Redesigning a minibinder against limonene-1,2-epoxide hydrolase

The target is bacterial limonene-1,2-epoxide hydrolase: MTRPVDPDQIVRDFSAAWGRADLDYIMDAFAEDAVYHNMPMQPLEGKVAIRAGIEAFLKQSPGGIDFEIVNQVSAGSLVMNERVDTFENEGSKTAAAVAGFFEIDAEGKIKIWRDYFDMGAFQAS

The starting binder has 67 residues: MEEVSKETVDEMKELASKMLRKALRSIGKDDVFDFFKERLSKLENAEEIHEFLKSDPEEWIREREEQ

Backbone model:
């Protein structure tokens, strides 16, 4: 009926899509009522708000954003990782240490994504 | 509980601890990290860790300071 859900692999594939700026892949990975929350900032609720936020990120870093996963674990619907995210901002590269978690629903879509980082490394966009 | 190994739960707690520290630093409350890390250390399964992560650390701090 449905394909087996592998939340660990789903997050790895999702992360790689950011590196190639594949907006269609990234957006398809979210549930319709997903919440994407960079914890120092306002949450983005639903795919319309999420798309707008991600478009802004990719506009600033049009070659993509590299998610280097340092550690990742998963259990049930929960995936947790520690990353170094590298992006371009006006021609300069910035690397940010991020820890985050994802809740993956039964259909393999991201329902919740929270990232935790020091505000100085990650500006609201 | 029995769905995941104790090693996996321990790894999840280590990552949750890093998230907790970053969250507390971002609001200037790193001084209460050990209190909440001890609470995290008592969790026994992924579901409890997930619920801990979904909770609002600013709300815990406010409630703690009011006690």
């Amino acid at each position: 009926m449905t394909r087996p859900v592998d939340p660990d692999q789903i997050v790895r594939d999702f992360s790689a899509a950011w590196g190639r700026a594949d907006l269609d892949y990234i957006m398809d990975a979210f549930a319709e009522d997903a919440v994407y929350h960079n914890m120092p900032m306002q949450p983005l609720e639903g795919k319309v708000a999420i798309r707008a936020g991600i478009e802004a990120f990719l506009k600033q870093s049009p070659g993509g954003i590299d998610f280097e996963i340092v550690n990742q674990v998963s259990a049930g619907s929960l995936v947790m990782n520690e990353r170094v995210d590298t992006f371009e901002n006006e021609g300069s590269k910035t690397a940010a240490a991020v820890a985050g978690f994802f809740e993956i629903d039964a259909e393999g879509k991201i329902k919740i994504w929270r990232d935790y980082f020091d505000m100085g490394a990650f500006q609201a966009s | 509980m029995e769905e995941v190994s104790k090693e996996t739960v321990d790894e999840m707690k280590e990552l949750a601890s890093k998230m907790l520290r970053k969250a507390l630093r971002s609001i200037g409350k790193d001084d209460v990290f050990d209190f909440f890390k001890e609470r995290l250390s008592k969790l026994e399964n992924a579901e409890e860790i997930h619920e801990f992560l979904k909770s609002d650390p600013e709300e815990w701090i406010r409630e703690r300071e009011e006690q």

Every structure and every change in binding described here is a computer prediction, with nothing measured at the bench.

1. Q: What does Met19Phe/Lys22Ser/His50Trp do to the starting binder? Met19 lies against the target's Met80, Ala99, Gly100, Phe101 and Tyr116, and Lys22 also meets Tyr116. In helix 3, His50 touches the target's Leu78 and hydrogen-bonds to Glu103. A: The modelled interface deteriorates sharply, so the starting design remains the parent sequence. Phe19 and Ser22 keep the same neighbours. Trp50 reaches the target's Phe101 but lacks the hydrogen bond, and binder Lys54 loses its salt bridge to Glu103. Those polar losses may matter, though the three replacements cannot be separated.

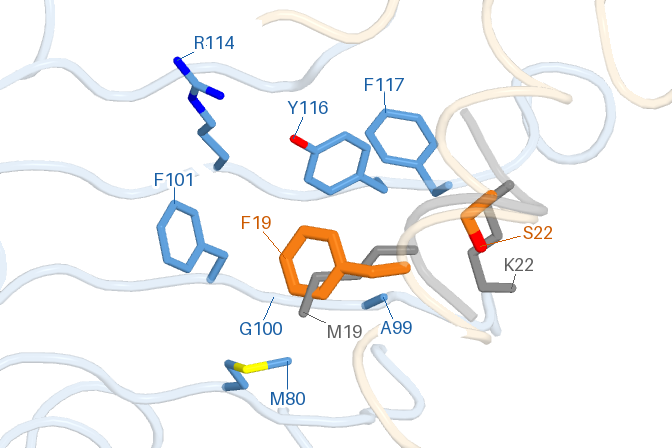
Met19Phe and Lys22Ser near the target's Met80, Phe101 and Tyr116, with old side chains in gray, new ones in orange and target residues in blue. In every panel, a dashed line is a polar contact in that particular model; the description keeps to bonds found in a majority of the models.

2. Q: How does Glu11Ser/Ile49Ala fare? In helix 1, Glu11 rests on the target's Val73, while Ile49 in helix 3 only grazes its Met80. A: This candidate underperforms badly in silico, and the binder can no longer be placed reliably. Both replacements shorten side chains, which could remove cover from Val73 or loosen the binder's own core.

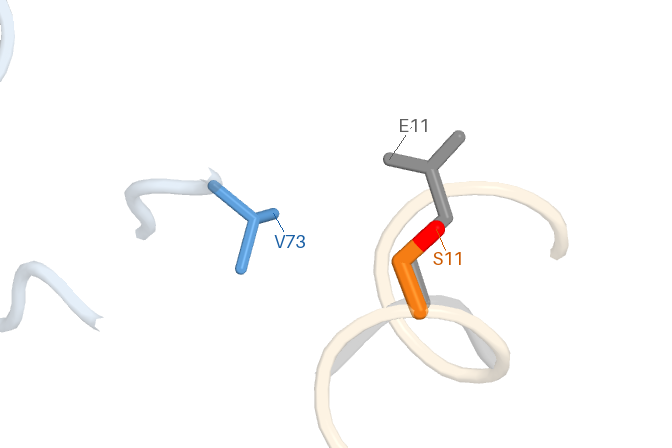
Glu11Ser beside the target's Val73.

3. Q: What about Glu11Met/Glu14Tyr/Ala16Gly, all in helix 1? Glu11 touches the target's Val73, Glu14 has no consistent partner, and Ala16 brushes the target's Met80. A: The modelled interface improves, and this candidate becomes the parent sequence. Met11 spans the target's Asn71 and Val73, Tyr14 leans on Glu82 and hydrogen-bonds to it, and Gly16 stays peripheral. Methionine plausibly suits a valine neighbour, and tyrosine puts a donor where an acid sat near another acid. The gain belongs to the set as a whole.

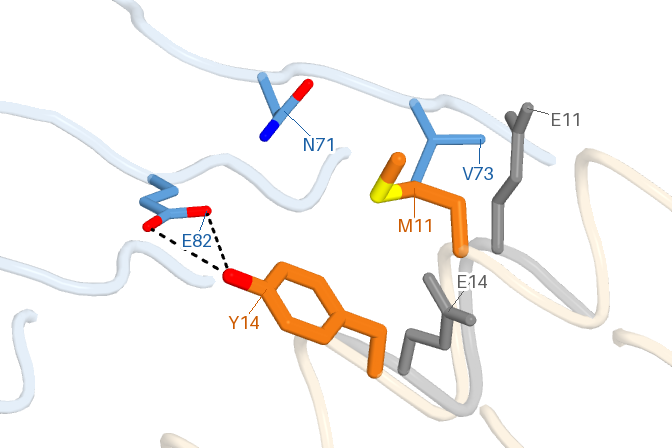
Glu11Met and Glu14Tyr with the target's Asn71, Val73 and Glu82.

4. Q: How does the parent sequence take Tyr14Phe/Gly16Leu? Tyr14 hydrogen-bonds to the target's Glu82, and Gly16 makes only glancing contact with its Met80. A: The candidate underperforms in silico and is set aside. Phe14, lacking the hydroxyl, merely skims Glu82, and Leu16 adds little. The salt bridges from binder Arg25 and Lys54 to the target's Asp118 and Glu103 also go, although binder Lys22 gains a hydrogen bond to the target's Ala97 backbone. The missing hydroxyl is one likely contributor.

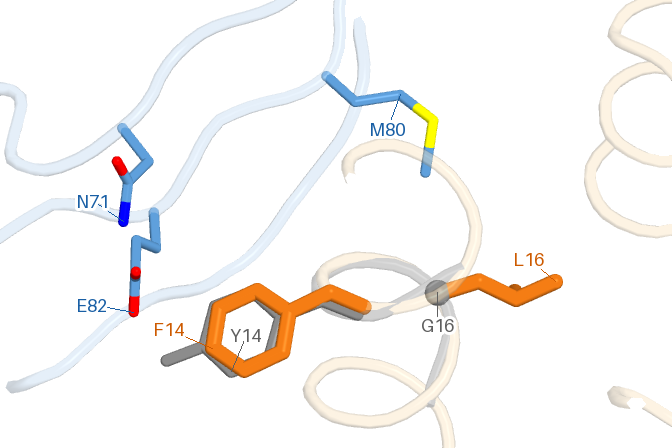
Tyr14Phe and Gly16Leu near the target's Asn71, Met80 and Glu82.

5. Q: What follows from Val4Phe/Ser55Trp? Both are binder loop residues, in light contact with the target's Ala75 and Arg114 respectively. A: The modelled interface holds about level, and the parent sequence stays. Phe4 settles against Ala75, while Trp55 remains marginal. Binder Pro57 picks up the target's Met39, but binder Lys54 loses its salt bridge. These edge positions seem to accept bulk without profiting from it.

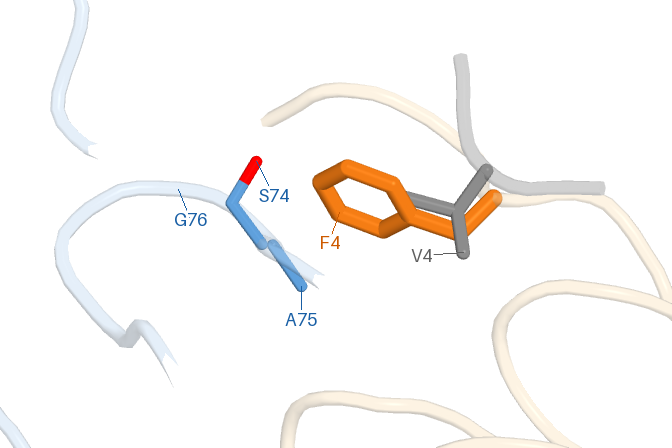
Val4Phe beside the target's Ser74, Ala75 and Gly76.

6. Q: What is the effect of Leu15Phe/Lys54Arg? Leu15, in helix 1, sits on the target's Met80, Asn81 and Glu82. Lys54, in helix 3, touches the target's Phe101, pairs with Glu103 and makes a backbone hydrogen bond with Arg114. A: A large deterioration of the modelled interface follows. Arg54 keeps both polar links but leaves Phe101. Phe15 spreads onto the target's Asn71, Gln72 and Val73, while binder Met11, Tyr14 and Lys18 each lose some packing. The ring may be crowding its neighbours off the surface.

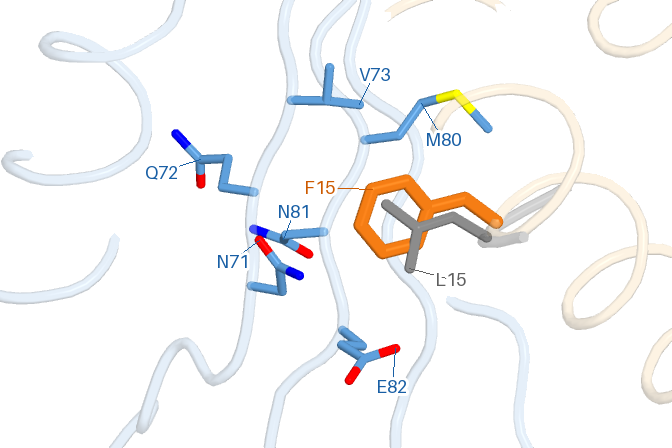
Leu15Phe among the target's Asn71, Val73, Met80 and Glu82.

7. Q: Where does Leu15Ala/Lys22Val lead? Leu15 covers the target's Met80 through Glu82, and Lys22 lies along its Tyr116 and Phe117. A: In silico, the candidate falls far below the parent sequence. Val22 retains both partners, but Ala15 hardly reaches Met80, and binder Tyr14 loses its hydrogen bond to Glu82. Alanine probably leaves a hollow where leucine filled the interface.

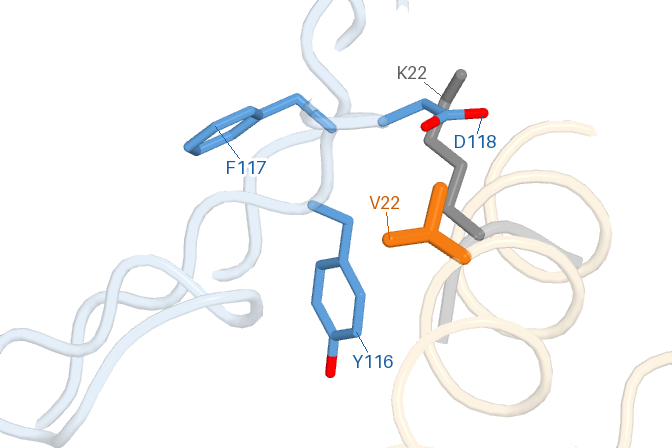
Lys22Val by the target's Tyr116, Phe117 and Asp118.

8. Q: How does helix 3 respond to His50Phe/Leu53Ala? His50 touches the target's Leu78 and Phe101 and hydrogen-bonds to Glu103. Leu53 rests on the target's Met80 and Phe101, with a backbone hydrogen bond to Arg114. A: The modelled interface deteriorates. Phe50 adds contact with Met80, but its side chain cannot hydrogen-bond to Glu103. Ala53 gives up Phe101 and the Arg114 link and only skirts Met80. Either the polar or the hydrophobic losses could account for the decline.

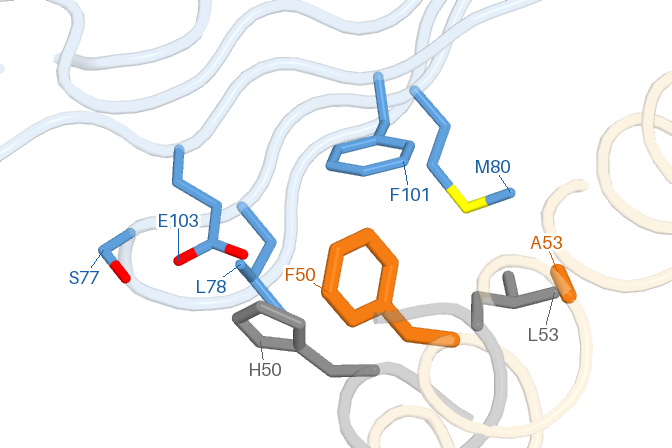
His50Phe and Leu53Ala with the target's Leu78, Met80, Phe101 and Glu103.

9. Q: What comes of Met11Lys/Lys22Phe/Asn45Thr? Met11 meets the target's Asn71 and Val73, Lys22 meets its Tyr116 and Phe117, and the binder's loop residue Asn45 has no regular contact. A: The candidate roughly matches the parent sequence in silico and is not adopted. Phe22 extends to the target's Ala99 and Asp118, Lys11 keeps Val73 but drops Asn71, and Thr45 stays clear. A gain and a loss may be cancelling, or each replacement may simply do little.

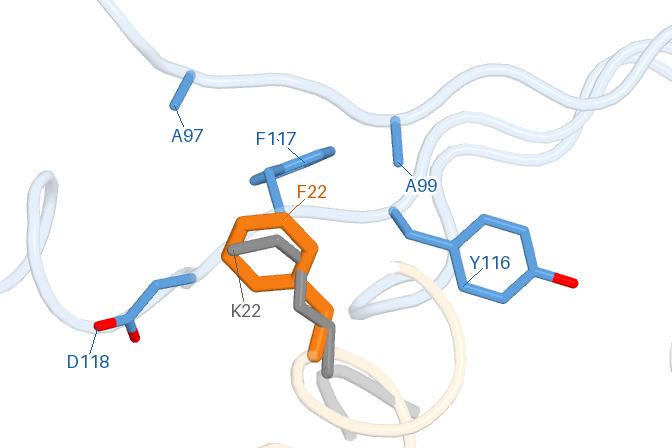
Lys22Phe near the target's Ala99, Tyr116, Phe117 and Asp118.

10. Q: What happens with Val4Ile/Leu15Phe? Val4 brushes the target's Ala75, and Leu15 lies over its Met80, Asn81 and Glu82. A: The modelled interface deteriorates severely. Ile4 sits closer against Ala75, and Phe15 again reaches the target's Asn71 through Val73. Binder Thr8 loses Val73, Met11 loses Asn71, and Tyr14 loses its hydrogen bond. Phe15 is the common factor with candidate 6, which strengthens the suspicion that it is too bulky.

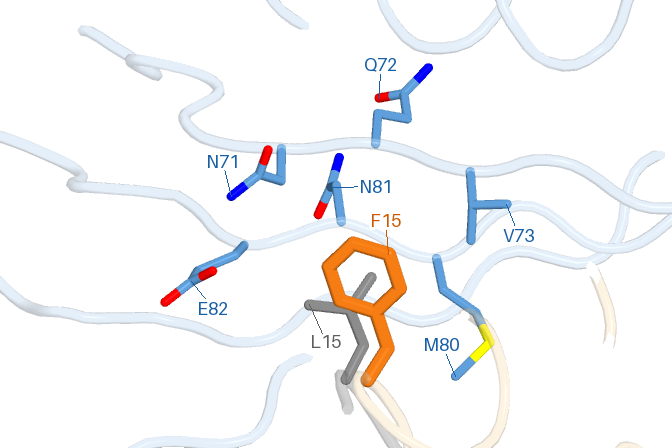
Leu15Phe with the target's Asn71, Gln72, Val73, Met80 and Glu82.

11. Q: How does His50Val/Lys54Arg/Trp60Ala compare? His50 and Lys54 both engage the target's Phe101 and Glu103, and His50 also touches Leu78. Trp60, in helix 4, has no stable contact with the target. A: This candidate underperforms in silico. Val50 keeps only Leu78, Arg54 preserves the salt bridge but not the Phe101 contact, and Ala60 stays away. Valine seems too short and nonpolar to stand in for histidine, though removing tryptophan could also unsettle the binder's fold.

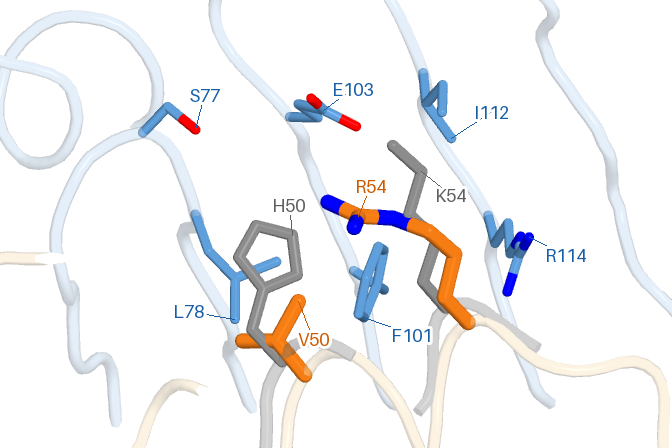
Lys54Arg and His50Val near the target's Leu78, Phe101, Glu103 and Arg114.

12. Q: What does Met12Asn/Ala46Pro bring? In helix 1, Met12 nestles among the target's Val73, Ala75 and Met80, while Ala46 in helix 3 just reaches Ala75. A: The modelled interface deteriorates drastically, leaving no trustworthy binding arrangement. Asparagine puts a polar amide on a greasy patch, and proline restricts the backbone, so either might be responsible.

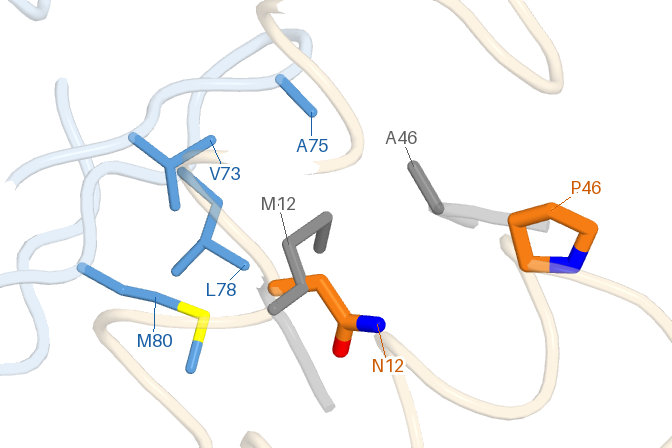
Met12Asn and Ala46Pro, laid onto the parent sequence's pose, by the target's Val73, Ala75, Leu78 and Met80.

13. Q: What is the result of His50Trp/Leu53Trp? His50 hydrogen-bonds to the target's Glu103, Leu53 lies against its Met80, and both touch its Phe101. A: The candidate underperforms by a wide margin in silico. Trp50 loses the hydrogen bond and Phe101, and Trp53 trades Met80 for the target's Tyr116. Over in helix 1, binder Tyr14 and Leu15 both let go of the target's Glu82, suggesting that the large rings shift the whole binder.

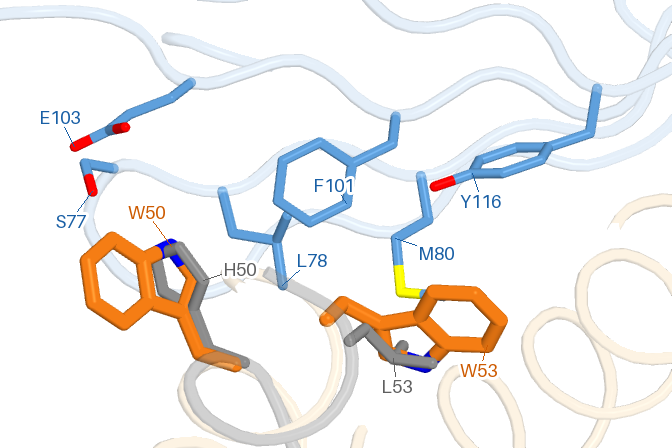
Leu53Trp and His50Trp among the target's Leu78, Met80, Phe101, Glu103 and Tyr116.

14. Q: And Arg25Tyr/Leu53Trp/Ser55Asp? Arg25, in helix 1, forms a salt bridge with the target's Asp118. Leu53 sits on the target's Met80 and Phe101, and Ser55 grazes its Arg114. A: Here the modelled interface deteriorates greatly. Tyr25 finds no partner, and Asp55 forms no salt bridge with Arg114. Trp53 again loses Met80, and binder Tyr14 again parts from the target's Glu82. The repeated pattern hints that tryptophan fits poorly at position 53.

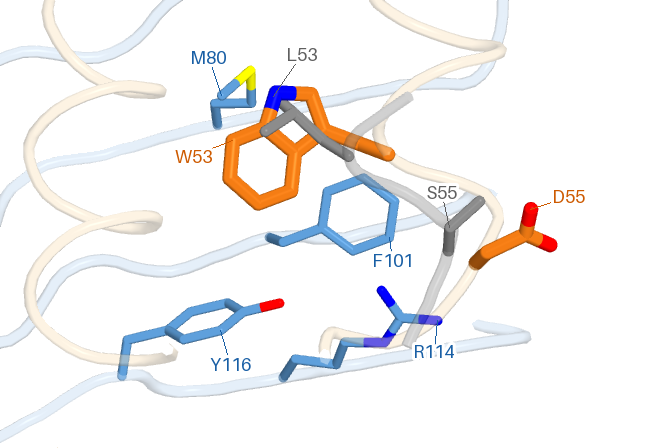
Leu53Trp and Ser55Asp with the target's Met80, Phe101, Arg114 and Tyr116.

15. Q: How does Arg25Gln/Leu53Asn perform? Arg25 pairs with the target's Asp118, and Leu53 covers its Met80 and Phe101. A: It heavily underperforms the parent sequence in silico. Gln25 is out of contact, and Asn53 keeps the backbone hydrogen bond with the target's Arg114 but neither hydrophobic partner. Although asparagine is close to leucine in size, its polarity probably suits this surface poorly. The lost salt bridge may add to the cost.

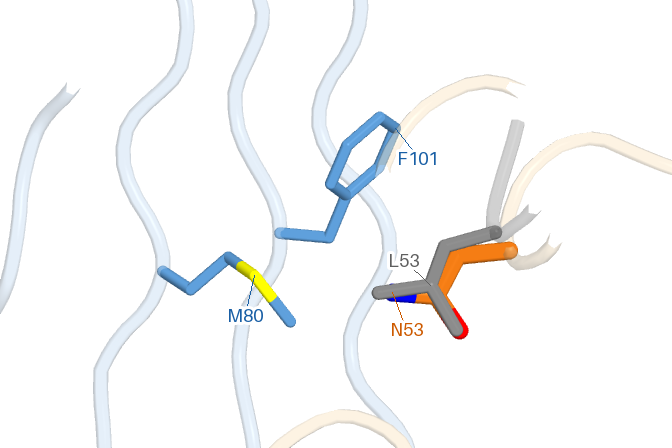
Leu53Asn beside the target's Met80 and Phe101.

16. Q: What changes with Leu15Tyr/His50Tyr? Leu15 contacts the target's Met80, Asn81 and Glu82, and His50 contacts its Leu78, Phe101 and Glu103. A: The modelled interface suffers a major deterioration, and the binder's position becomes uncertain. No new contacts can be trusted, but the result fits earlier signs that larger rings are unwelcome at both sites.

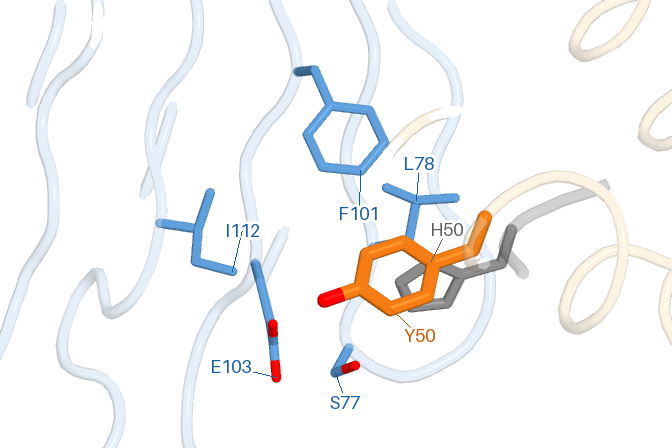
His50Tyr near the target's Leu78, Phe101 and Glu103.

17. Q: How does the binder handle Val4Ala/Met12Glu? Val4 lightly touches the target's Ala75, and Met12 lies on its Val73, Ala75 and Met80. A: The candidate underperforms dramatically in silico, with no dependable docked structure. Burying a charge against hydrophobic residues is costly, so Glu12 is the likelier cause, especially as the Asn12 candidate behaved similarly.

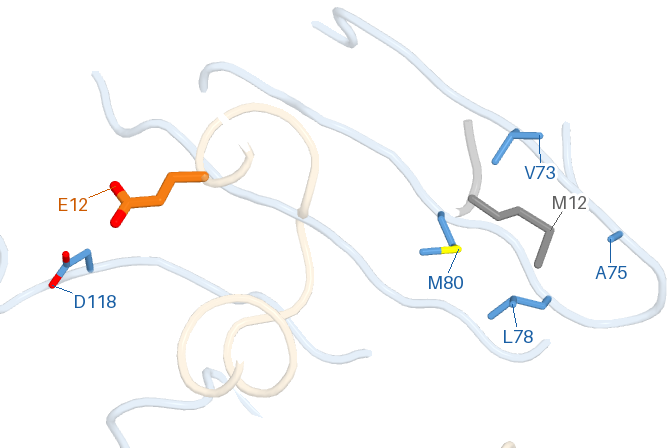
Met12Glu, laid onto the parent sequence's pose, near the target's Val73, Ala75, Leu78 and Met80.

18. Q: What does Tyr14Leu/Lys18Arg/Ala23Gly do in helix 1? Tyr14 and Lys18 hold the target's Glu82 by a hydrogen bond and a salt bridge respectively, and Ala23 touches its Tyr116. A: The modelled interface deteriorates. Leu14 disengages, Arg18 keeps the salt bridge without the close packing, and Gly23 scarcely meets Tyr116. A looser hold on Glu82 is a plausible reason, as in candidate 4, and glycine may also weaken the helix.

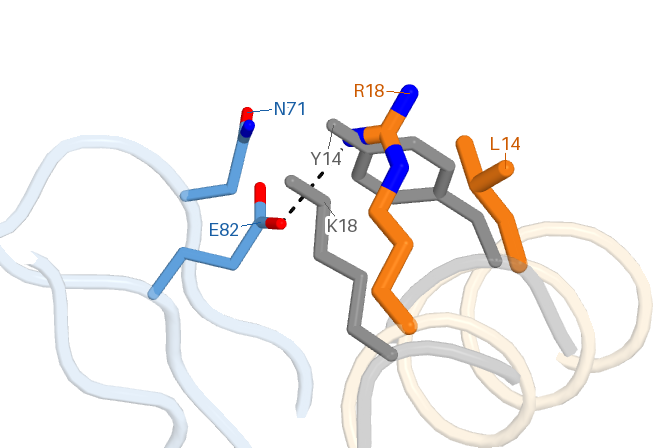
Lys18Arg and Tyr14Leu with the target's Asn71 and Glu82.

19. Q: How does Leu20Ile/Lys22Phe turn out? Both sit in helix 1, where Leu20 makes no lasting contact with the target and Lys22 runs along the target's Tyr116 and Phe117. A: This candidate outperforms the parent sequence in silico and replaces it. Ile20 stays off the target, while Phe22 adds the target's Ala99 and Asp118. Binder Pro57 gains the target's Met39, and binder Arg25 loses its salt bridge. A ring plausibly suits this aromatic patch, but Phe22 brought no net gain in candidate 9, so Ile20 may contribute or the other replacements there may have masked a benefit.

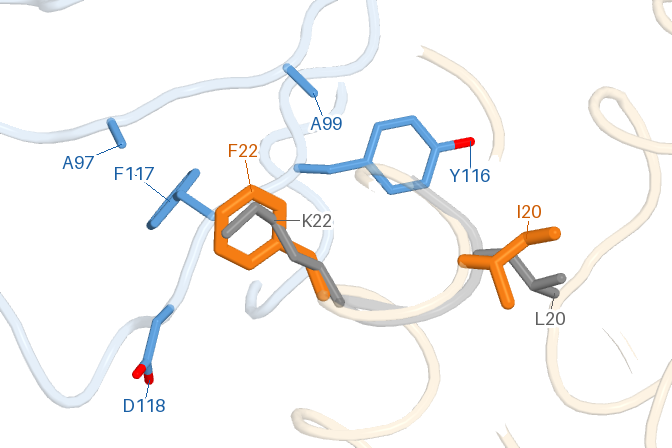
Lys22Phe and Leu20Ile near the target's Ala99, Tyr116, Phe117 and Asp118.

The best design overall is candidate 19, which carries Glu11Met/Glu14Tyr/Ala16Gly/Leu20Ile/Lys22Phe. It far outperforms the starting binder in silico, and its interface is predicted with confidence.

Its sequence is: MEEVSKETVDMMKYLGSKMIRFALRSIGKDDVFDFFKERLSKLENAEEIHEFLKSDPEEWIREREEQ

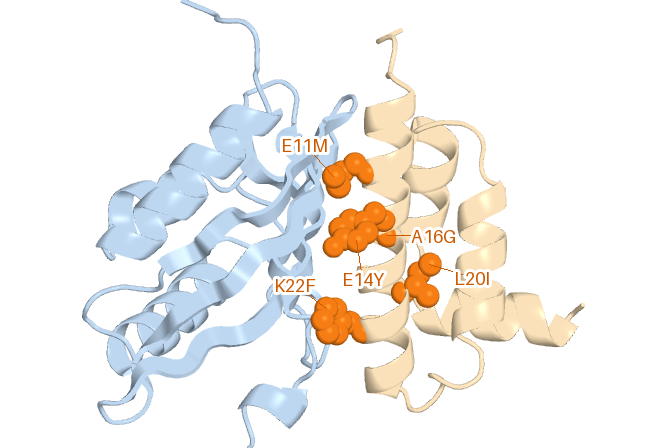
The whole final complex, with the target in pale blue, the binder in pale orange and the side chains that differ from the start as orange spheres.

What does this target want from a binder? The predictions favor hydrophobic side chains of moderate size over the strands bearing the target's Val73, Ala75, Met80 and Phe101, supplied by binder Met12, Leu15, Met19 and Leu53. At the margins they favor binder Met11 by the target's Asn71 and Val73, and binder Phe22 against its Tyr116 and Phe117.

They also favor polar partners for two target acids. Glu82 takes a hydrogen bond from binder Tyr14 and a salt bridge from Lys18, and Glu103 takes the same from binder His50 and Lys54. The backbone at binder positions 53 and 54 hydrogen-bonds with the target's Arg114, while the salt bridge to its Asp118 appears dispensable.

Since replacements always came in groups, the cautions are inferences. The predictions argue against polar residues at binder positions 12 and 53, alanine or large rings at 15 and 53, removing the hydroxyl at 14, and exchanging His50 for valine or a larger aromatic. Extra contacts alone are a poor guide: here the predictions favor side chains that fill their own site and leave their neighbours' contacts intact.